Researcher: The target is a dTDP-glucose 4,6-dehydratase from the Terrabacteria group, possibly just one domain of it. Its site takes in a strand, the helix beside it and nearby loops.

The target sequence is MRSFGVRATISNCSNNYGPYQHVEKFIPRQITNLIDGVRPRLYGAGHQIRDWIHVADHNRAVWDILDRGRIGQTYLIGADGELDNRTVVELLLAEFGRDPGDFDHVTDRPGHDQRYAIDATLLRTELGWRPHYGDFRAGLAATVAWYRDNEAWWRPQKEHTERAYAAAGEKVL

The starting minibinder, our first baseline, is MKVINYYLKKEEIPEEVKKSKKYKYVTDKDSDLTDFFNSGTGVGYVIVKVSDDEVRLFVIFND

This is the structural model for those sequences.
């Protein structure tokens, strides 16, 4: 993209969760497993950390940047949602009223376990943006409700998704 | 996820955007784009009408 003479704003957002995420992704995979009475599947030891942000908060930030952002500026978008995957699974289990140890360890996925932190100070101070789901438990509960209420959207993909994980060599440890 | 918001005249919209299969046109600011953010793959485009001759073009880089 040409930047010279072009009026633009840029944003970089941390890891989204929430409605419309494909069931192969970590959080919706575990939610849909739990809806089906299947134990969550924690990849390896579950120490991978992501900075999670609810997609509705991301959506509002994009509009705030469009409306009030400084042309030529980059805004980082994040909600201080750093959690390891084990903690996310434990919170999901709590949402379903299940024991926090009620999950399977499965083959770890190839990937990066680096800690990712987003500093949204510029977004907050210049644009007055605040996450509605700054409390991850509240955002997670809303996400669970969405998947419960929207089975028609994700159910057609679920069997194929789980077959793909098995075909890729995932094993319960 | 990176989003670039371009401030354009309507006639400045690149032809590749108009021919994209991953394109959405909105006329209402504050529209809910969460499905576009969470279910999209690759590069997506959202054209936002601002006035009769001004648009905003979101280029959305889904990882």
């Amino acid at each position: 993209m040409r930047s010279f003479g072009v009026r633009a704003t840029i944003s970089n957002c941390s890891n989204n969760y929430g409605p419309y995420q494909h069931v192969e992704k970590f959080i919706p995979r575990q939610i849909t497993n739990l809806i089906d009475g299947v134990r969550p599947r924690l990849y390896g030891a579950g120490h991978q950390i992501r900075d999670w942000i609810h997609v509705a908060d991301h959506n509002r930030a994009v509009w705030d940047i469009l409306d009030r952002g400084r042309i030529g500026q980059t805004y980082l978008i994040g909600a201080d949602g750093e959690l390891d995957n084990r903690t996310v699974v434990e919170l999901l289990l709590a949402e379903f009223g299940r024991d926090p140890g009620d999950f399977d360890h499965v083959t770890d996925r190839p990937g990066h376990d680096q800690r990712y932190a987003i500093d949204a100070t510029l977004l907050r101070t210049e644009l007055g943006w605040r996450p509605h789901y700054g409390d991850f438990r509240a955002g997670l509960a809303a996400t669970v409700a969405w998947y419960r209420d929207n089975e028609a959207w994700w159910r057609p993909q679920k069997e194929h998704t789980e077959r793909a994980y098995a075909a890729a060599g995932e094993k319960v440890l | 996820m990176k989003v670039i918001n371009y401030y354009l005249k309507k006639e400045e919209i690149p032809e590749e955007v108009k021919k994209s299969k991953k394109y959405k046109y909105v006329t209402d600011k504050d529209s809910d784009l969460t499905d576009f953010f969470n279910s999209g793959t690759g590069v997506g485009y959202v054209i936002v009408k601002v006035s009769d001759d001004e648009v905003r073009l979101f280029v959305i880089f889904n990882d």

Modeller: All structures and outcomes here are computed, with effects judged from a prediction of the interface rather than measured. The binder's first strand pairs with the target strand around T9 and S11. A long binder loop and the face of the binder's sheet cover the target helix from V55 to D67.

Researcher: Binder N38, in that loop, hydrogen bonds to the backbone of target G18 and P19 and rests against Y20, Q21 and V55. Does N38S reduce binding?

Modeller: No, predicted binding holds. The shorter serine only grazes target Y20, Q21 and H22, so the asparagine's contacts seem dispensable. The baseline stays.

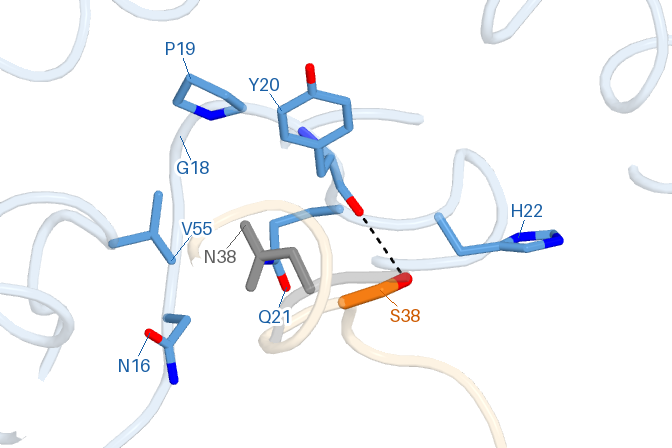
N38S beside target G18, P19, Y20 and Q21, with the old side chain gray, the new one orange and target residues blue. Dashes in these pictures mark polar contacts in a single prediction; the description keeps to bonds found in a majority of the models.

Researcher: Binder F58, on the fourth strand, lies against target V62, W63 and L66. True or false: with F58L, the binder no longer binds as well as the baseline.

Modeller: False; it is predicted to bind better, and this becomes the baseline. Leucine touches only target L66, which binder N5 and V48 now reach too. A smaller hydrophobic side chain may let the sheet settle against the helix.

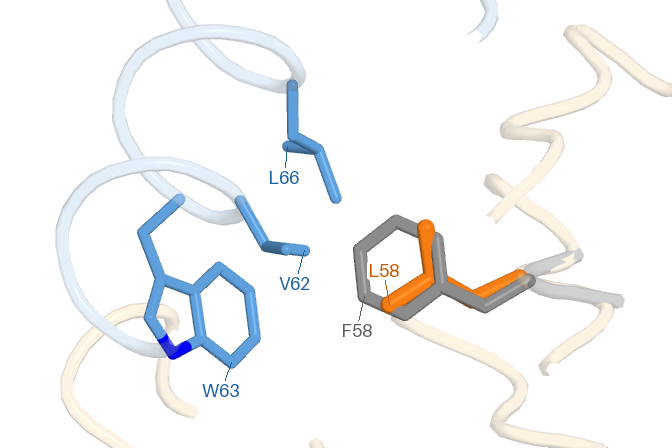
F58L with target V62, W63 and L66.

Researcher: Binder K2 touches target I10, D32 grazes N59, V48 meets W63 and L66, and R56 meets L66. Does K2T/D32H/V48L/R56L weaken or strengthen binding?

Modeller: It weakens predicted binding greatly, and is dropped. Binder T2 hydrogen bonds to target N12, H32 has no stable partner, L48 touches W63 and L56 touches L66. The binder loop loses backbone hydrogen bonds to target N59 and W63, which may matter, but no single change can be blamed.

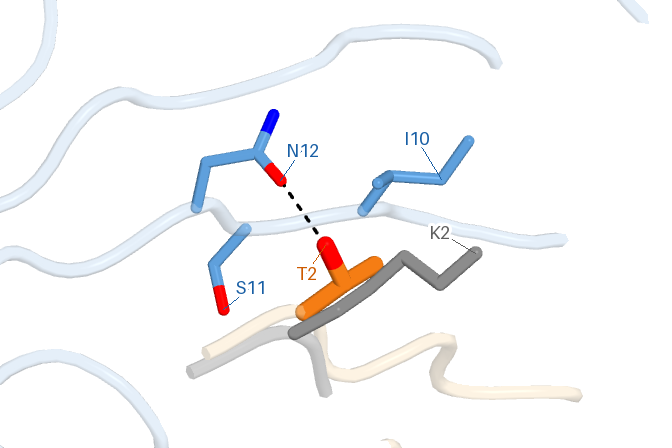
K2T with target I10, S11 and N12.

Researcher: Binder V48, on the third strand, contacts target W63 and L66. Does V48S reduce binding?

Modeller: No, modelled binding is about the same, so the baseline keeps valine. Serine still touches target W63, while binder Y7 gains contacts with T9 and L66. Position 48 apparently need not be hydrophobic.

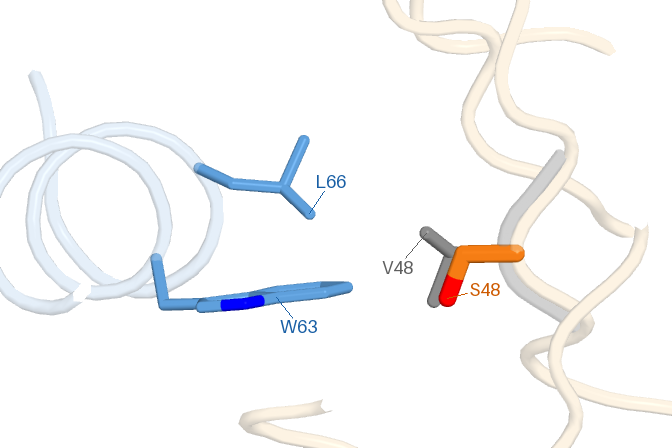
V48S with target W63 and L66.

Researcher: Binder M1 pairs with target C13 and touches H58, while N5 hydrogen bonds to T9 and touches L66. Binder K29 meets target W63 and forms a salt bridge with D67, and D32 grazes N59. True or false: M1Q/N5D/K29A/D32T binds less well than the baseline.

Modeller: True, far less well in the prediction, and it is set aside. The binder cannot be placed reliably, so there are no new contacts to read. A charge at binder position 5, beside hydrophobic target L66, could be costly, but that change is not isolated.

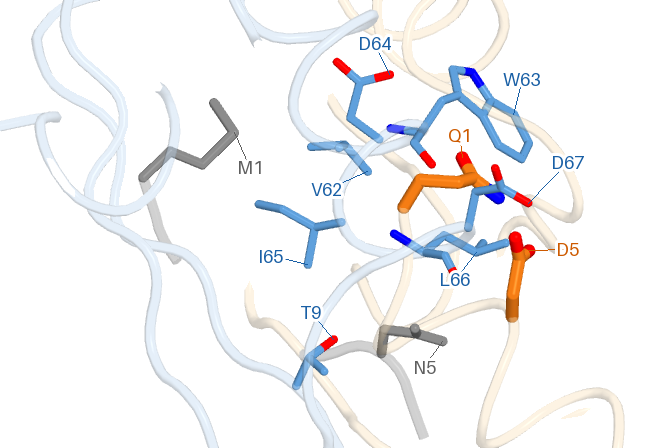
M1Q and N5D laid onto the baseline pose, with target T9, V62 and L66.

Researcher: Binder Y6, on the first strand, sits against target V6 and A8. Does Y6R weaken or strengthen binding?

Modeller: It weakens it sharply in the model, so tyrosine stays. The binder shifts, leaving the arginine just brushing target I71 and G72. Pairing with target S11 and C13 is lost, and binder M1 pairs with I77 instead. The ring probably covers a small hydrophobic patch that suits a charged side chain poorly, helping hold the strand in place.

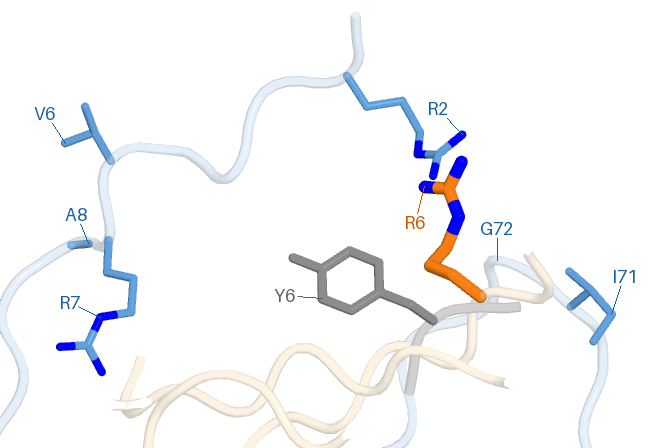
Y6R with target V6, A8, I71 and G72.

Researcher: Binder Y6 covers target V6 and A8, K29 meets W63 and D67, V48 meets W63 and L66, and L58 meets L66. Does Y6D/K29Y/V48L/L58F reduce binding?

Modeller: Yes, predicted binding falls a long way, with no dependable placement, and the baseline stands. The variant again puts a charge at binder position 6 and also undoes F58L. Either could contribute, as could the other changes.

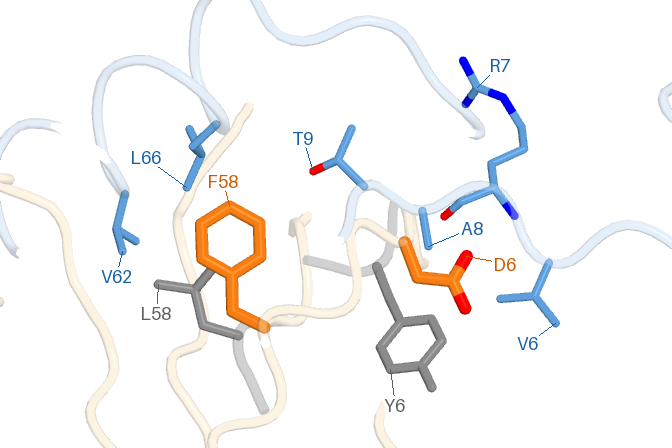
Y6D and L58F laid onto the baseline pose, with target V6, A8, V62 and L66.

Researcher: Binder Y23 has no lasting target contact, and the S31 backbone bonds to target W63. Binder N38 bonds to target N16, G18 and P19 and touches Y20, Q21 and V55, while S39 touches Y20. True or false: Y23V/S31V/N38S/S39G binds less well than the baseline.

Modeller: False; it is expected to bind better, and all four changes carry forward. Binder V23 stays clear of the target, and V31 keeps the bond to W63. Binder S38 makes a backbone hydrogen bond with target H22, G39 grazes Q21 and K25, and Y7 gains T9 and L66. Small residues may let the loop bring its backbone closer. N38S alone was neutral earlier, so the gain probably involves the other changes.

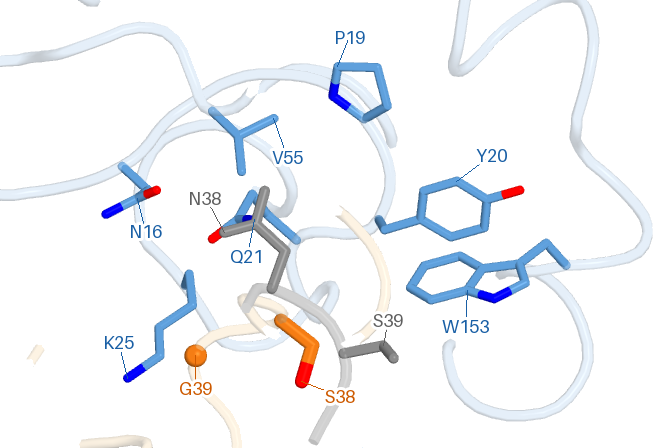
N38S and S39G with target N16, Y20, Q21 and K25.

Researcher: Binder K29 touches target W63 and forms a salt bridge with D67. Does K29D weaken or strengthen binding?

Modeller: Neither; the prediction is steady, and the baseline is unchanged. Aspartate still touches target W63 but puts a like charge near D67. The contacts don't explain why that is tolerated, though this salt bridge evidently seems to add little.

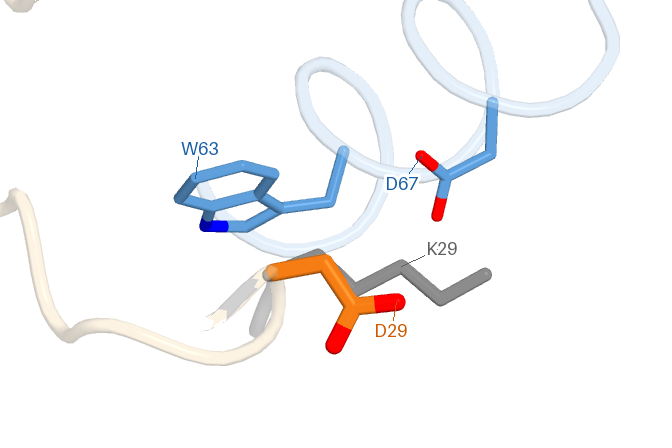
K29D with target W63 and D67.

Researcher: Binder Y7 pairs with target R7, touches A8, T9, L66 and I71, and hydrogen bonds to T9 and the L66 backbone. Binder F37 lies on target V55, H58 and N59, S38 bonds to H22, and V48 touches W63. Does Y7R/F37Y/S38D/V48K reduce binding?

Modeller: Yes, by a large margin in the prediction, and it is not kept. The new arginine retains the backbone pairing and target I71 and bonds to G69, but gives up A8, T9 and L66. Binder Y37 hydrogen bonds to target H58 and N59, D38 only skims Y20 and H22, and K48 forms a salt bridge with D67. Losing the tyrosine's link between target strand and helix is a plausible cause, though unproven.

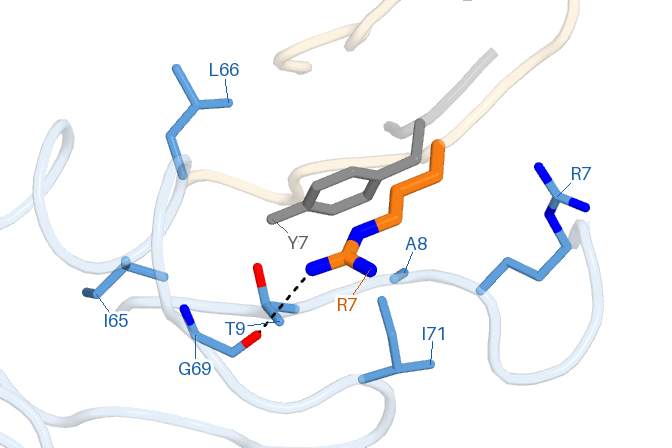
Y7R with target R7, T9, L66, G69 and I71.

Researcher: Binder K29 meets target W63 and D67, T41 has no regular partner, V48 touches W63, and R56 touches L66. True or false: K29D/T41G/V48K/R56K binds less well than the baseline.

Modeller: False; computed binding improves, making this the baseline. Binder K48 and K56 keep the contacts with target W63 and L66 respectively, and both form salt bridges with D67. Binder D29 sits near that same negative charge, and G41 makes no stable contact. Lysine plausibly suits this spot because its carbon chain can lie on hydrophobic residues while its tip reaches the acid. Still, no change earns individual credit.

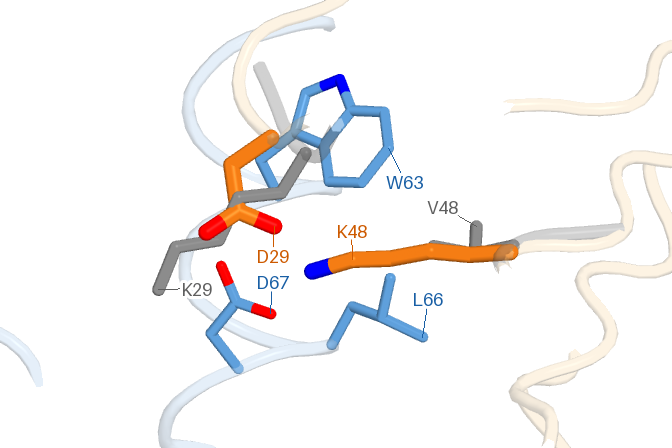
K29D and V48K with target W63, L66 and D67.

Researcher: Binder Y7 links target T9 with L66 and I71, D32 grazes N59, F37 covers V55, H58, N59 and V62, and L58 touches L66. Does Y7W/D32E/F37M/L58R weaken or strengthen binding?

Modeller: It weakens predicted binding severely, so the baseline remains. Binder W7 keeps only target R7, and E32 has no steady partner. Binder M37 moves toward target N16, Y17 and Q21 while keeping V55, and R58 lies against V62 and W63. The loop also loses backbone bonds to target N59 and W63. Several anchors seem to loosen together.

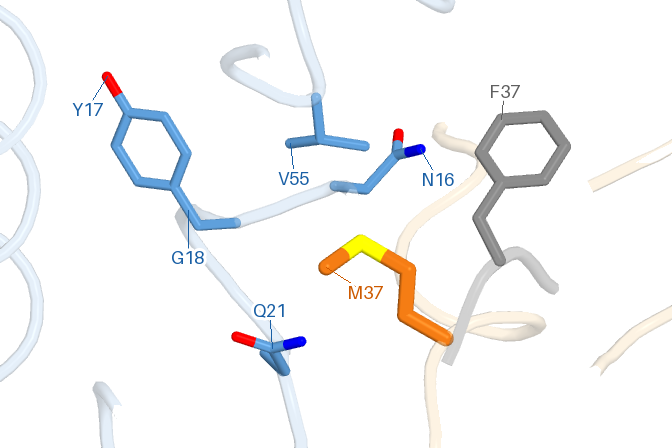
F37M with target N16, Y17, Q21 and V55, the old binder laid onto the new pose.

Researcher: Binder M1 meets target C13 and H58, and L33 meets N59 and W63. Binder F37 covers the target helix and bonds to Q21, while K56 meets L66 and D67. Does M1D/L33F/F37L/K56T reduce binding?

Modeller: Yes, it is predicted to, though less drastically, and it is dropped. Binder D1 keeps the methionine's contacts and F33 adds target V62, but L37 loses V62 and Q21, and T56 loses the salt bridge. Backbone bonds to target H22 and K25 also go. Those losses may outweigh the added contacts.

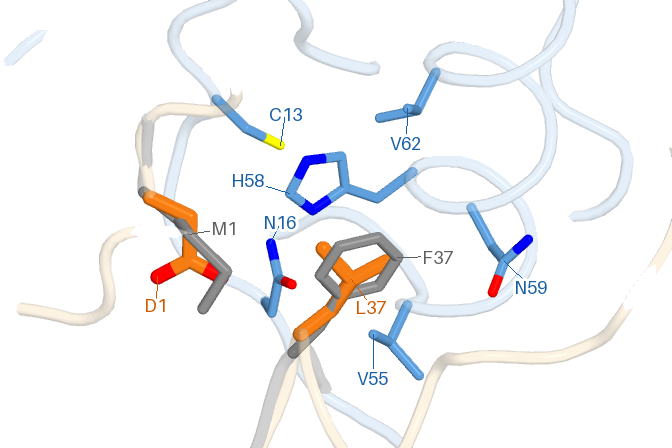
F37L and M1D with target C13, V55, H58, N59 and V62.

Researcher: Binder I4 rests on target I10, D32 and D35 graze N59 and Y20 respectively, and K48 meets W63 and D67. True or false: I4R/D32T/D35E/K48R binds less well than the baseline.

Modeller: True, it is modelled as far weaker, with no trustworthy position on the target, and is discarded. Putting arginine against hydrophobic target I10 is the most suspicious change, but it is not tested alone.

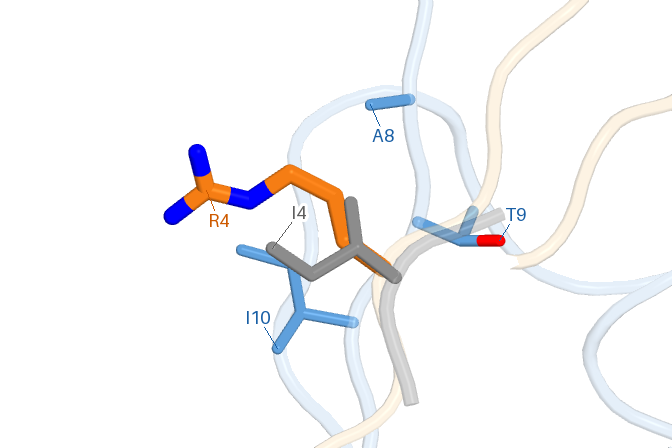
I4R laid onto the baseline pose, with target A8, T9 and I10.

Researcher: Binder Y7 bridges the target strand and helix, S38 bonds to target H22, K48 meets W63 and D67, and L57 has no consistent target contact. Does Y7K/S38Q/K48A/L57K weaken or strengthen binding?

Modeller: It weakens it greatly in the prediction, which finds no convincing arrangement, so we keep the baseline. The tyrosine ring and a salt-bridging lysine are both gone, and L57K might disturb the binder's own fold. These possibilities cannot be separated.

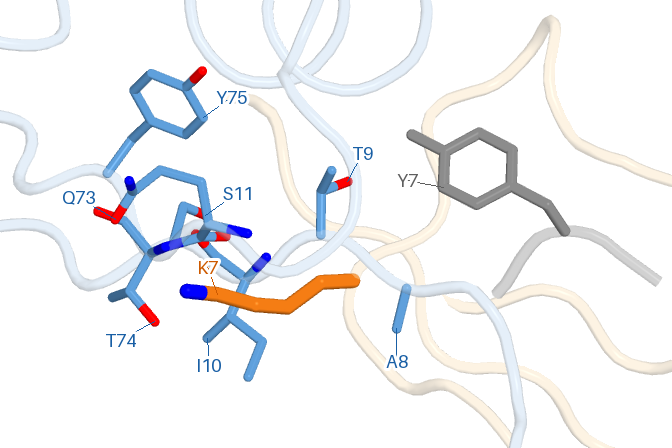
Y7K laid onto the baseline pose, with target A8, T9 and I10.

Researcher: Binder V3 and N5 pair with target S11 and T9 and touch V62 and L66, respectively. The backbones of binder G39 and D63 bond to target K25. Does V3L/N5L/G39F/D63N reduce binding?

Modeller: Yes, predicted binding drops steeply, and the variant is not adopted. The binder shifts, with L3 pairing with target Y75, L5 with G72 and Q73, and both touching I65. Binder F39 has no stable contact, N63 meets target N15, and Y7 loses A8 and T9. The leucines may favor a competing strand pairing, though the other changes could contribute.

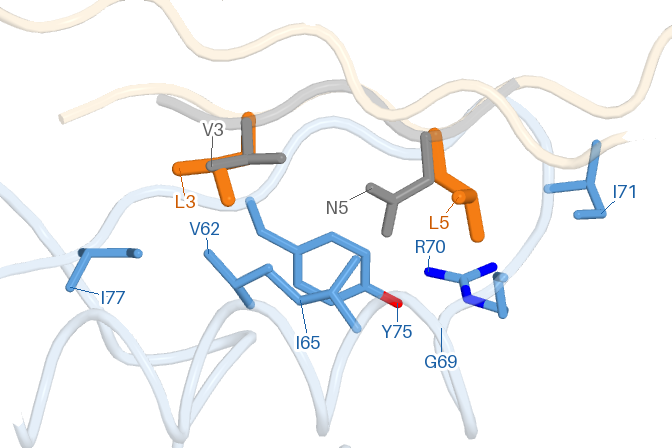
N5L and V3L with target I65, G69, I71, Y75 and I77, the old binder laid onto the new pose.

Researcher: Which design is best overall?

Modeller: The one combining F58L, Y23V/S31V/N38S/S39G and K29D/T41G/V48K/R56K. It has a confidently modelled interface and is predicted to bind far better than the start.

Its sequence is MKVINYYLKKEEIPEEVKKSKKVKYVTDDDVDLTDFFSGGGGVGYVIKKVSDDEVKLLVIFND

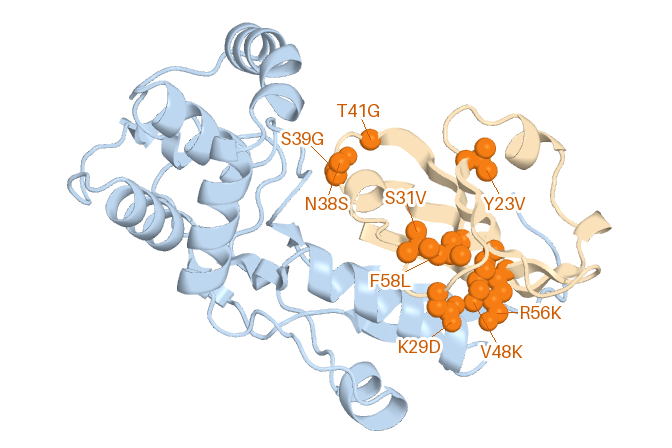
The final complex, with the target pale blue, the binder pale orange and side chains that differ from the start as orange spheres.

Researcher: What does this target want from a binder?

Modeller: The predictions favor a strand whose positions 1, 3, 5 and 7 pair with target C13, S11, T9 and R7. They favor binder Y6 over target V6 and A8, I4 against I10, a compact V3 and N5, and Y7 reaching L66 and I71. Of these, only position 6 is tested alone.

Against the target helix, they favor leucine over phenylalanine at binder position 58, and a loop with hydrophobic L33 and F37 whose backbone bonds to target N59 and W63. The improved combinations also have small residues at binder positions 38 and 39, near target H22 and K25, and lysines at 48 and 56 reaching D67. Binder positions 29, 38 and 48 each tolerate a single substitution.

Avoid arginine at binder position 6. Be wary of new charges at positions 4 to 7, bulkier residues at 3 and 5, and replacing Y7 or F37, though those warnings rest on combined changes.